Scientist: The target is a DeoR-like transcriptional repressor C-terminal sensor domain-containing protein from Rhizobiaceae.

Target sequence: MAGLARSLINDDCVIFLDTGTTTLALARRLVGFKKLRLYTNSLRIAQAACEHFGVHVQMTPGSMRPVEQDLVGYDTISYIQQFHFDMVFMGAGAINADYGFMDYEEDEARIRQVLLKQTSHSVMLSDHSKFGKVGNVITAPFARVQTLVTDRRPPDTIARALEAEELEVIHG

Starting binder: MKLSDEEEEKIMEEALEKAFKMLEKGYNLDIDVDKDGATVSVYPKNGSKKPVIYLKPENLKRIIKRILKKREKEKKS

The two are predicted to dock like this:
Amino acid sequence: MAGLARSLINDDCVIFLDTGTTTLALARRLVGFKKLRLYTNSLRIAQAACEHFGVHVQMTPGSMRPVEQDLVGYDTISYIQQFHFDMVFMGAGAINADYGFMDYEEDEARIRQVLLKQTSHSVMLSDHSKFGKVGNVITAPFARVQTLVTDRRPPDTIARALEAEELEVIHG
Amino acid sequence: MKLSDEEEEKIMEEALEKAFKMLEKGYNLDIDVDKDGATVSVYPKNGSKKPVIYLKPENLKRIIKRILKKREKEKKS
């Protein structure tokens, strides 16, 4: 999954990696760039990315969530809204054929909703465990996202919904 | 007189902790790593970057990791 997502990123890209375990795995694989500019709200992602030569890391302001080690809230959103990103990478809490991409926490969903407006190429990173689940907050319909990178082919009902919205699915 | 390696690392750790806390005050944080060193800077929305610390990249990784673990423990107690 992380290797497939890594392959989408070119030199001189400006990207945002949202907090999450799948995006953290991607951050650990950001090797071999001459120049990559990375924005994130996650201290864990910032720490992982700082191990790579050629990656310049920018952290958002915001309210620190102590267990997650990331920043959320109004200052985070206000900061993100000042930029356009070549690509945005985020995870989802659930992927549902009827509701689209969902999350369990409002703070996470709100940041992701804003990020989707700041890019022309949003990439969702989610493993198969998220298919068919129902979260608490609707983050985005499938039509708002360009690419899903996952580990397995989605179940038929979800696959048809993704195809109907022409969302590109990449799986290993 | 002179600080031990342990005392110097503690000073760097405290400076970086303060930089992370400035994120909650609306500052941005910038980390620039090259082959010879790493610079951590903070800056307000409309101001100039202010370097906080300069250190070797492997030291930055270790110090950030320690800070994240410490913050996690403090919030649990």
């Amino acid at each position: 999954m992380a290797g497939l997502a890594r392959s989408l990123i070119n030199d001189d890209c400006v990207i945002f990696l949202d907090t999450g375990t799948t995006t953290l795995a991607l951050a650990r694989r950001l090797v071999g760039f001459k120049k990559l500019r990375l924005y994130t709200n996650s201290l864990r992602i910032a720490q992982a990315a700082c191990e790579h030569f050629g990656v310049h890391v920018q952290m958002t302001p915001g309210s620190m969530r102590p267990v997650e080690q990331d920043l959320v809230g109004y200052d985070t959103i206000s900061y993100i809204q000042q930029f356009h990103f070549d690509m945005v990478f985020m995870g989802a809490g659930a992927i549902n054929a009827d509701y689209g991409f969902m999350d369990y926490e409002e703070d996470e969903a709100r940041i992701r909703q804003v990020l989707l407006k700041q890019t022309s190429h949003s990439v969702m990173l989610s493993d198969h465990s998220k298919f068919g689940k129902v979260g608490n907050v609707i983050t985005a319909p499938f039509a708002r996202v360009q690419t899903l990178v996952t580990d397995r082919r989605p179940p038929d009902t979800i696959a048809r919904a993704l195809e109907a919205e022409e969302l590109e699915v990449i799986h290993g | 007189m002179k600080l031990s390696d342990e005392e110097e690392e503690k000073i760097m750790e405290e400076a970086l902790e303060k930089a992370f806390k400035m994120l909650e005050k609306g500052y941005n944080l910038d980390i620039d790593v090259d082959k010879d060193g790493a610079t951590v800077s903070v800056y307000p929305k409309n101001g100039s970057k202010k370097p906080v610390i300069y250190l070797k990249p492997e030291n930055l990784k270790r110090i950030i990791k320690r800070i994240l673990k410490k913050r996690e423990k403090e919030k649990k107690s």

Colleague: Every structure and effect here is computed rather than measured, with outcomes taken from scoring a predicted interface.

Scientist: What does N28A do in the binder's first strand?

Colleague: It is expected to enhance affinity greatly, and this mutant becomes the reference for further substitutions. Like asparagine, alanine rests against target Tyr79, so a small nonpolar group may suit that ring better than a polar amide. Binder Lys35 also gains contact with target Phe53, while binder Leu29 loses its packing against target Met59.

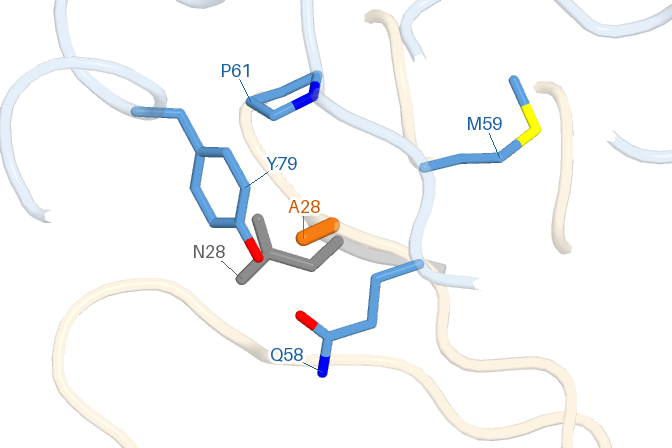
N28A beside target Gln58, Met59, Pro61 and Tyr79, with the old side chain gray, the new one orange and target residues blue. The close-ups each come from a single predicted structure, whose polar contacts are dashed; the text goes by what most predictions agree on, which may be fewer bonds.

Scientist: And E24D+L29V+K35R, in the first helix, first strand and a loop?

Colleague: That mutant is far inferior by the score. In the reference, binder Glu24 hydrogen-bonds to the backbone of target Met64, binder Leu29 pairs backbones with target Met59, and binder Lys35 meets target Phe53. The mutant cannot be placed reliably, so its contacts cannot show which substitution is responsible.

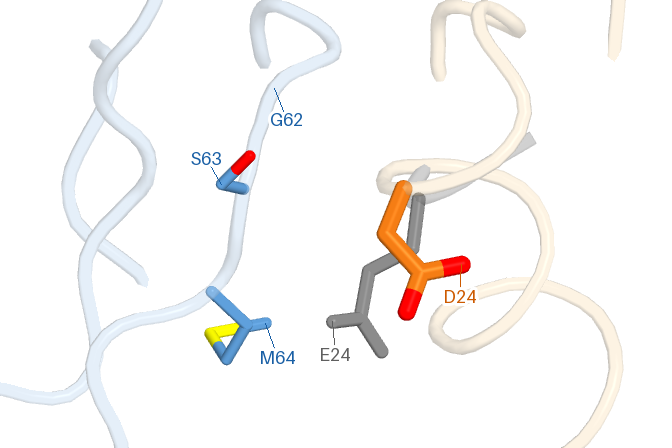
E24D near target Gly62, Ser63 and Met64.

Scientist: What about V33W in the first strand?

Colleague: It is predicted to destabilize the complex. Valine sits against target Cys50 and Phe53. Tryptophan trades Phe53 for target Glu51 and hydrogen-bonds to the target backbone at Cys50 and Val55. Despite other gains, binder Lys35 also leaves Phe53, suggesting that the bulky ring disturbs the local fit.

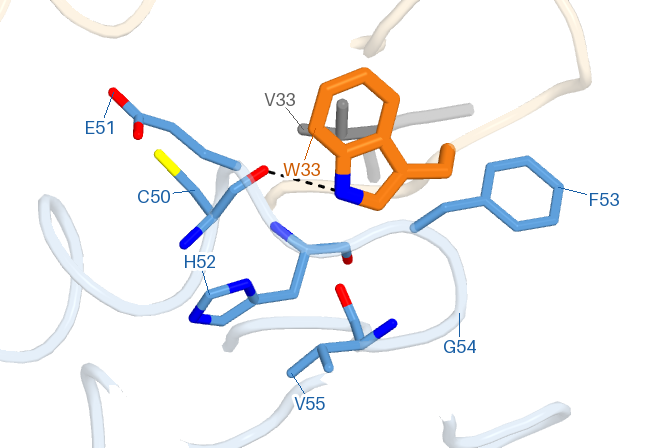
V33W with target Cys50, Glu51, Phe53 and Val55.

Scientist: How does E24D fare alone?

Colleague: It is expected to reduce affinity sharply. Glutamate lies against target Met64 and bonds to its backbone, whereas aspartate only grazes target Gly62, Ser63 and Met64. The charge is the same, so the likely problem is reach, aspartate being one carbon shorter.

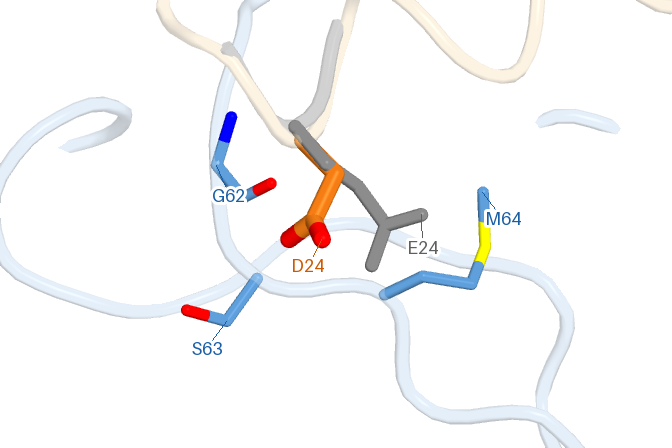
E24D beside target Gly62, Ser63 and Met64.

Scientist: What happens with F20K+D34L, in the first helix and first strand?

Colleague: The pair is predicted to destabilize the complex severely, leaving no dependable binding mode. Binder Phe20 normally covers target Leu43, while binder Asp34 hardly reaches target Phe53. Putting a charge against leucine is a plausible cause, although neither substitution is isolated.

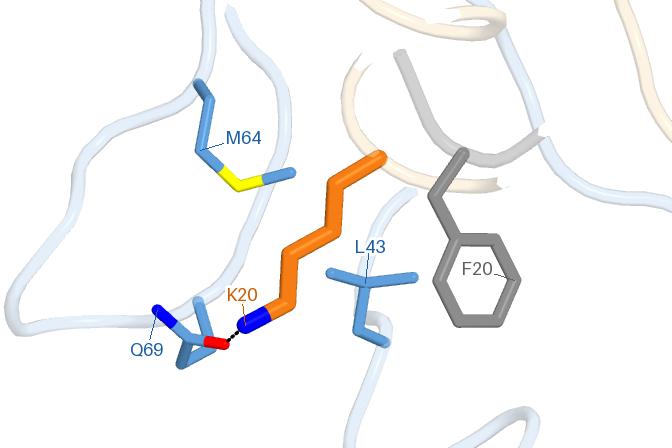
F20K with target Leu43, Met64 and Gln69.

Scientist: And E24H+L68A, one in each helix?

Colleague: By the score it is far inferior, and its placement is uncertain. It replaces both the glutamate that holds target Met64 and a leucine that nestles against target Leu43, Gln47 and Gln69. Histidine may miss the hydrogen bond, and alanine may leave a gap.

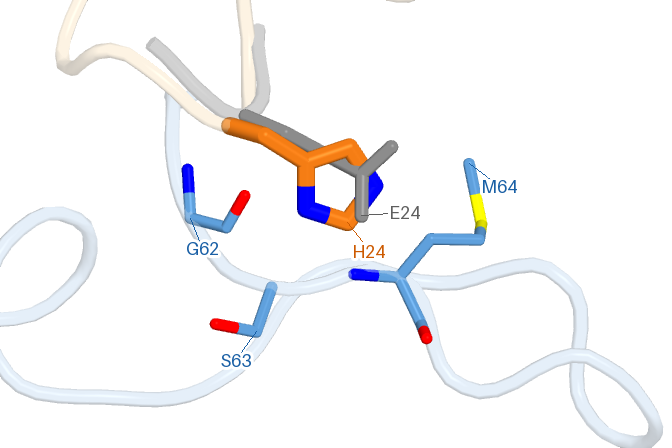
E24H near target Gly62, Ser63 and Met64.

Scientist: What does L23A+G26L do, in the first helix and the following loop?

Colleague: A large reduction in affinity is expected, with no trustworthy arrangement of the complex. In the reference, binder Leu23 fits against target Met59, Pro61 and Leu71, and binder Gly26 skims target Pro61 and Asp75. Lost hydrophobic packing, a crowded loop or both could explain it.

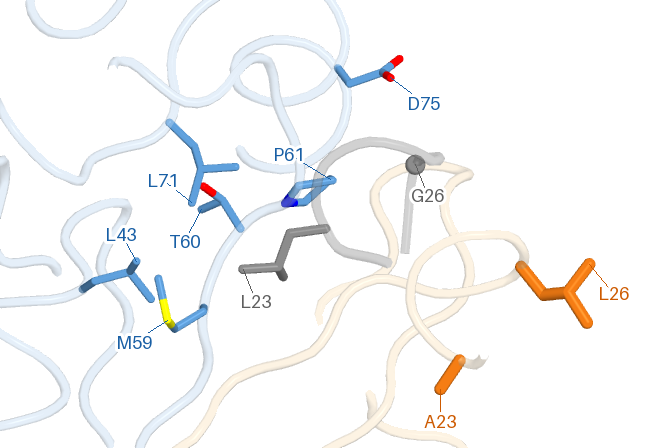
L23A+G26L laid onto the reference pose, with target Met59, Pro61, Leu71 and Asp75.

Scientist: How about K73E in the second helix?

Colleague: Predicted affinity is essentially unchanged, so the reference stays. Neither side chain makes lasting contact with the target, which probably explains why reversing the charge is tolerated.

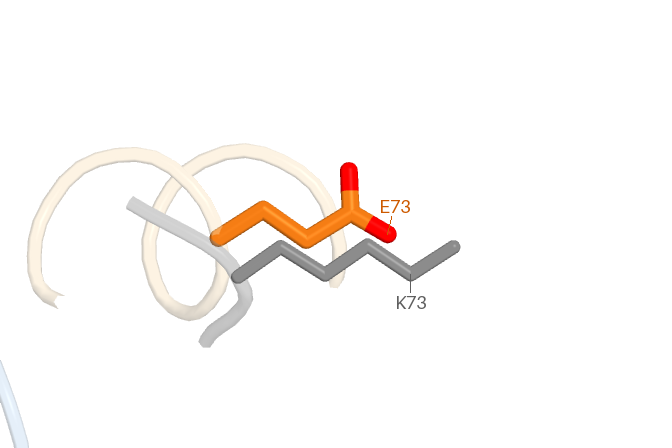
K73E, with no target residue close enough to draw.

Scientist: And L23F+E24D+P57Q, across both helices?

Colleague: This mutant is predicted to destabilize the complex strongly and has no reliable pose. It alters binder Leu23 at the hydrophobic patch and binder Pro57, which touches target Phe53. Since E24D is so damaging alone, the other substitutions cannot be judged.

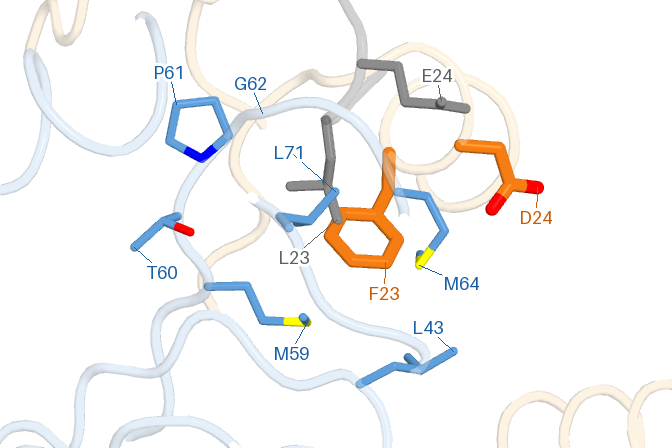
L23F+E24D with target Met59, Pro61, Met64 and Leu71.

Scientist: What about L29I+D34E+K61R, in the first strand and second helix?

Colleague: It is superior by the score and becomes the reference. Binder Ile29 keeps the backbone bond to target Met59, and binder Glu34 still only brushes target Phe53. Lysine at binder position 61 touched target Glu51 and bonded to its backbone. Arginine bonds instead to the backbone of target Cys50 and lies across both Glu51 and Phe53. Its broad guanidinium group may help, but the credit belongs to the set.

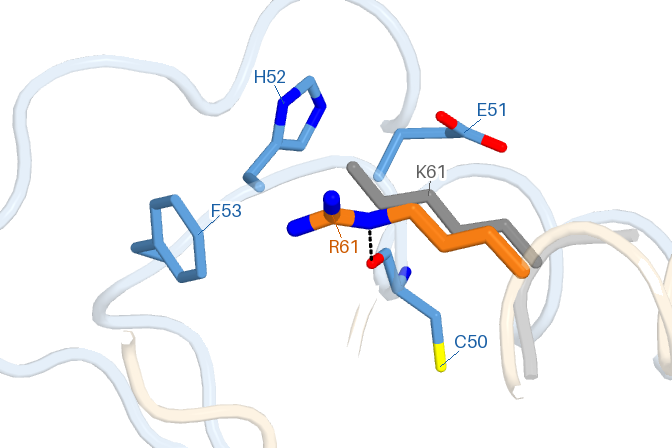
K61R beside target Cys50, Glu51, His52 and Phe53.

Scientist: What does G26W do in the loop?

Colleague: It is expected to reduce affinity greatly, and the binder can no longer be positioned with confidence. Glycine lies just within reach of target Pro61 and Asp75. Tryptophan may be too large there, or the turn may need glycine's backbone freedom.

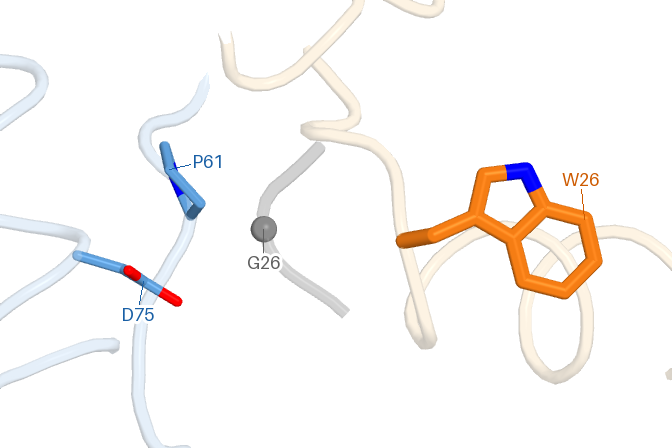
G26W laid onto the reference pose, near target Pro61 and Asp75.

Scientist: And G26P+K75R, in that loop and the second helix?

Colleague: The pair is far inferior by the score. Proline makes fuller contact with target Pro61 and Asp75, but may strain the turn. Binder Lys75 touched target Pro66 and Val67, bonded to the latter's backbone and sat near the like charge of target Arg44. Arginine retains only the Val67 packing. Either substitution could contribute.

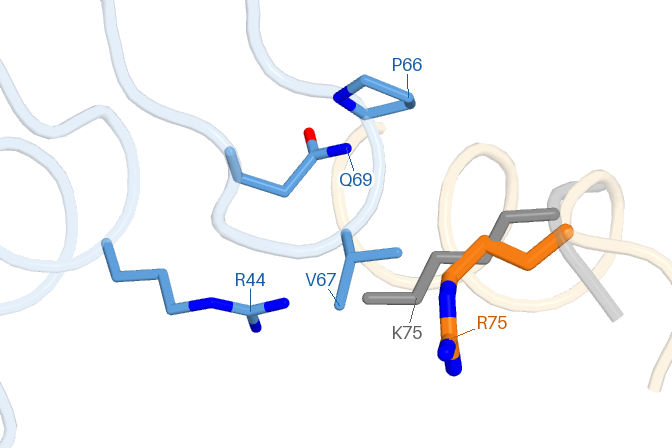
K75R with target Arg44, Pro66, Val67 and Gln69.

Scientist: How does L23V fare in the first helix?

Colleague: It is predicted to destabilize the complex. Valine preserves the backbone bond to target Gly62 and the contact with target Leu71, but loses target Met59 and Pro61. Leucine's extra length seems necessary to span this nonpolar patch.

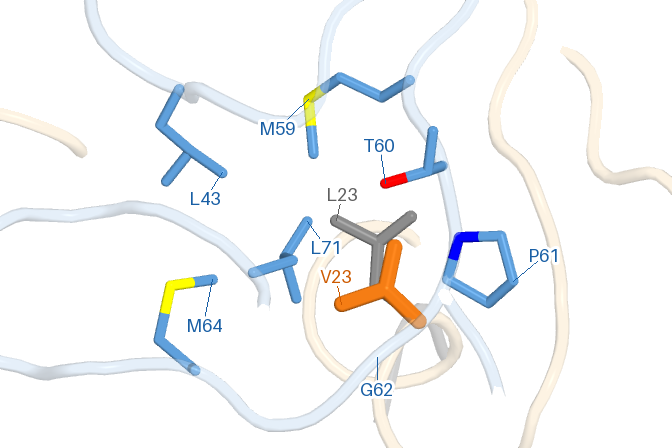
L23V among target Met59, Pro61, Gly62 and Leu71.

Scientist: What about K35E+Y54E, in a loop and the third strand?

Colleague: The score is about level, and neither is adopted here. Binder Glu35 meets target Phe53 as lysine did, perhaps through its carbon stem, while binder position 54 has no stable target contact either way. Packing gained and lost elsewhere may cancel out.

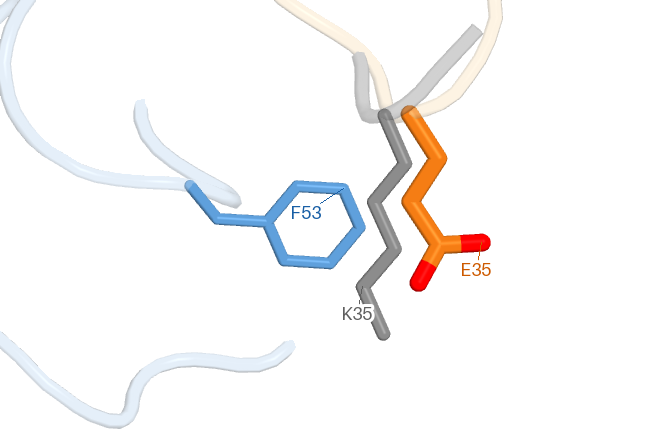
K35E beside target Phe53.

Scientist: And L55V+I64M, in the third strand and second helix?

Colleague: Together they are expected to enhance affinity, and both enter the reference. Binder position 55 stays out of the interface. At binder position 64, isoleucine touched target Gln47 and Cys50, while methionine keeps only Gln47. Nearby, binder Leu68 gains target Arg44 and Gln69, and binder Arg61 adds a bond to the backbone of target Glu51. The helix may settle more favorably, though neither substitution is tested alone.

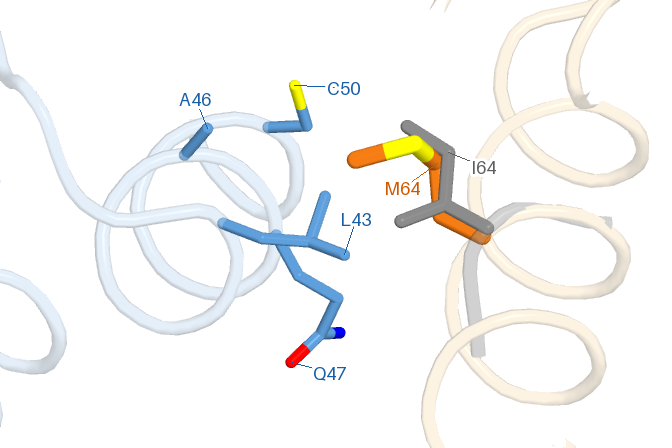
I64M with target Leu43, Ala46, Gln47 and Cys50.

Scientist: What does K35E+P44R+K75A do, in two loops and the second helix?

Colleague: It is predicted to stabilize the complex, and all three are kept. Binder Glu35 still touches target Phe53, binder Ala75 meets target Pro66 as lysine did, and binder position 44 remains without a lasting contact. Those sites do not explain the gain. It may be indirect, since binder Tyr43 gains hydrogen bonds to target Gln58 and Tyr79, and binder Asp30 now rests against Gln58.

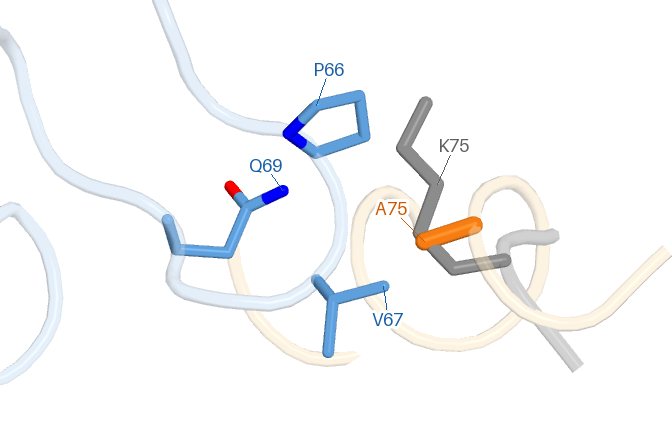
K75A near target Pro66, Val67 and Gln69.

Scientist: Which design is best overall?

Colleague: That last mutant, which carries N28A+L29I+D34E+K35E+P44R+L55V+K61R+I64M+K75A. It is far superior to the start by the score, and its interface is confidently predicted.

Its sequence is: MKLSDEEEEKIMEEALEKAFKMLEKGYAIDIDVEEDGATVSVYRKNGSKKPVIYVKPENLRRIMKRILKKREKEAKS

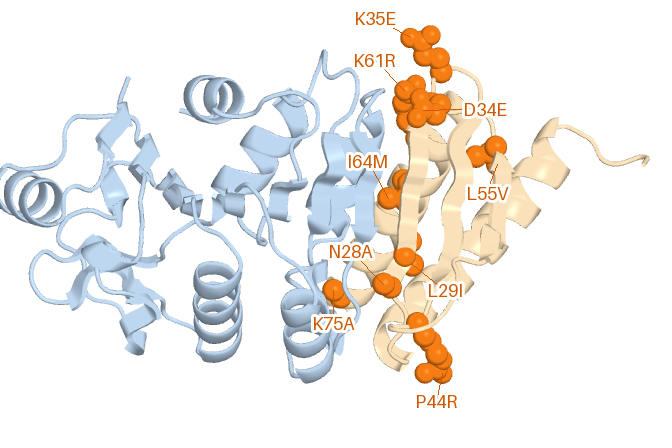
The whole final complex, with the target pale blue, the binder pale orange and side chains that differ from the start as orange spheres.

Scientist: So what does this target want from a binder?

Colleague: The predictions favor a strand flanked by two contacting helices. Binder Ile29 and Ile31 pair backbones with target Met59 and Val57. Along that strand, a small alanine at 28 suits target Tyr79, and a compact valine at 33 suits target Cys50 and Phe53.

In the first helix, they favor leucine at 23 to span target Met59, Pro61 and Leu71, and glutamate at 24 to reach the backbone of target Met64. Support for other positions comes only from combined substitutions: hydrophobic binder Phe20 and Leu68 around target Leu43, binder Arg61 bonding to the target backbone at Cys50 and Glu51, and the binder's own Met64 against target Gln47.

The predictions argue against shortening binder residues 23 or 24, putting tryptophan at 33, or giving up the binder's Gly26, even when a substitution adds contacts.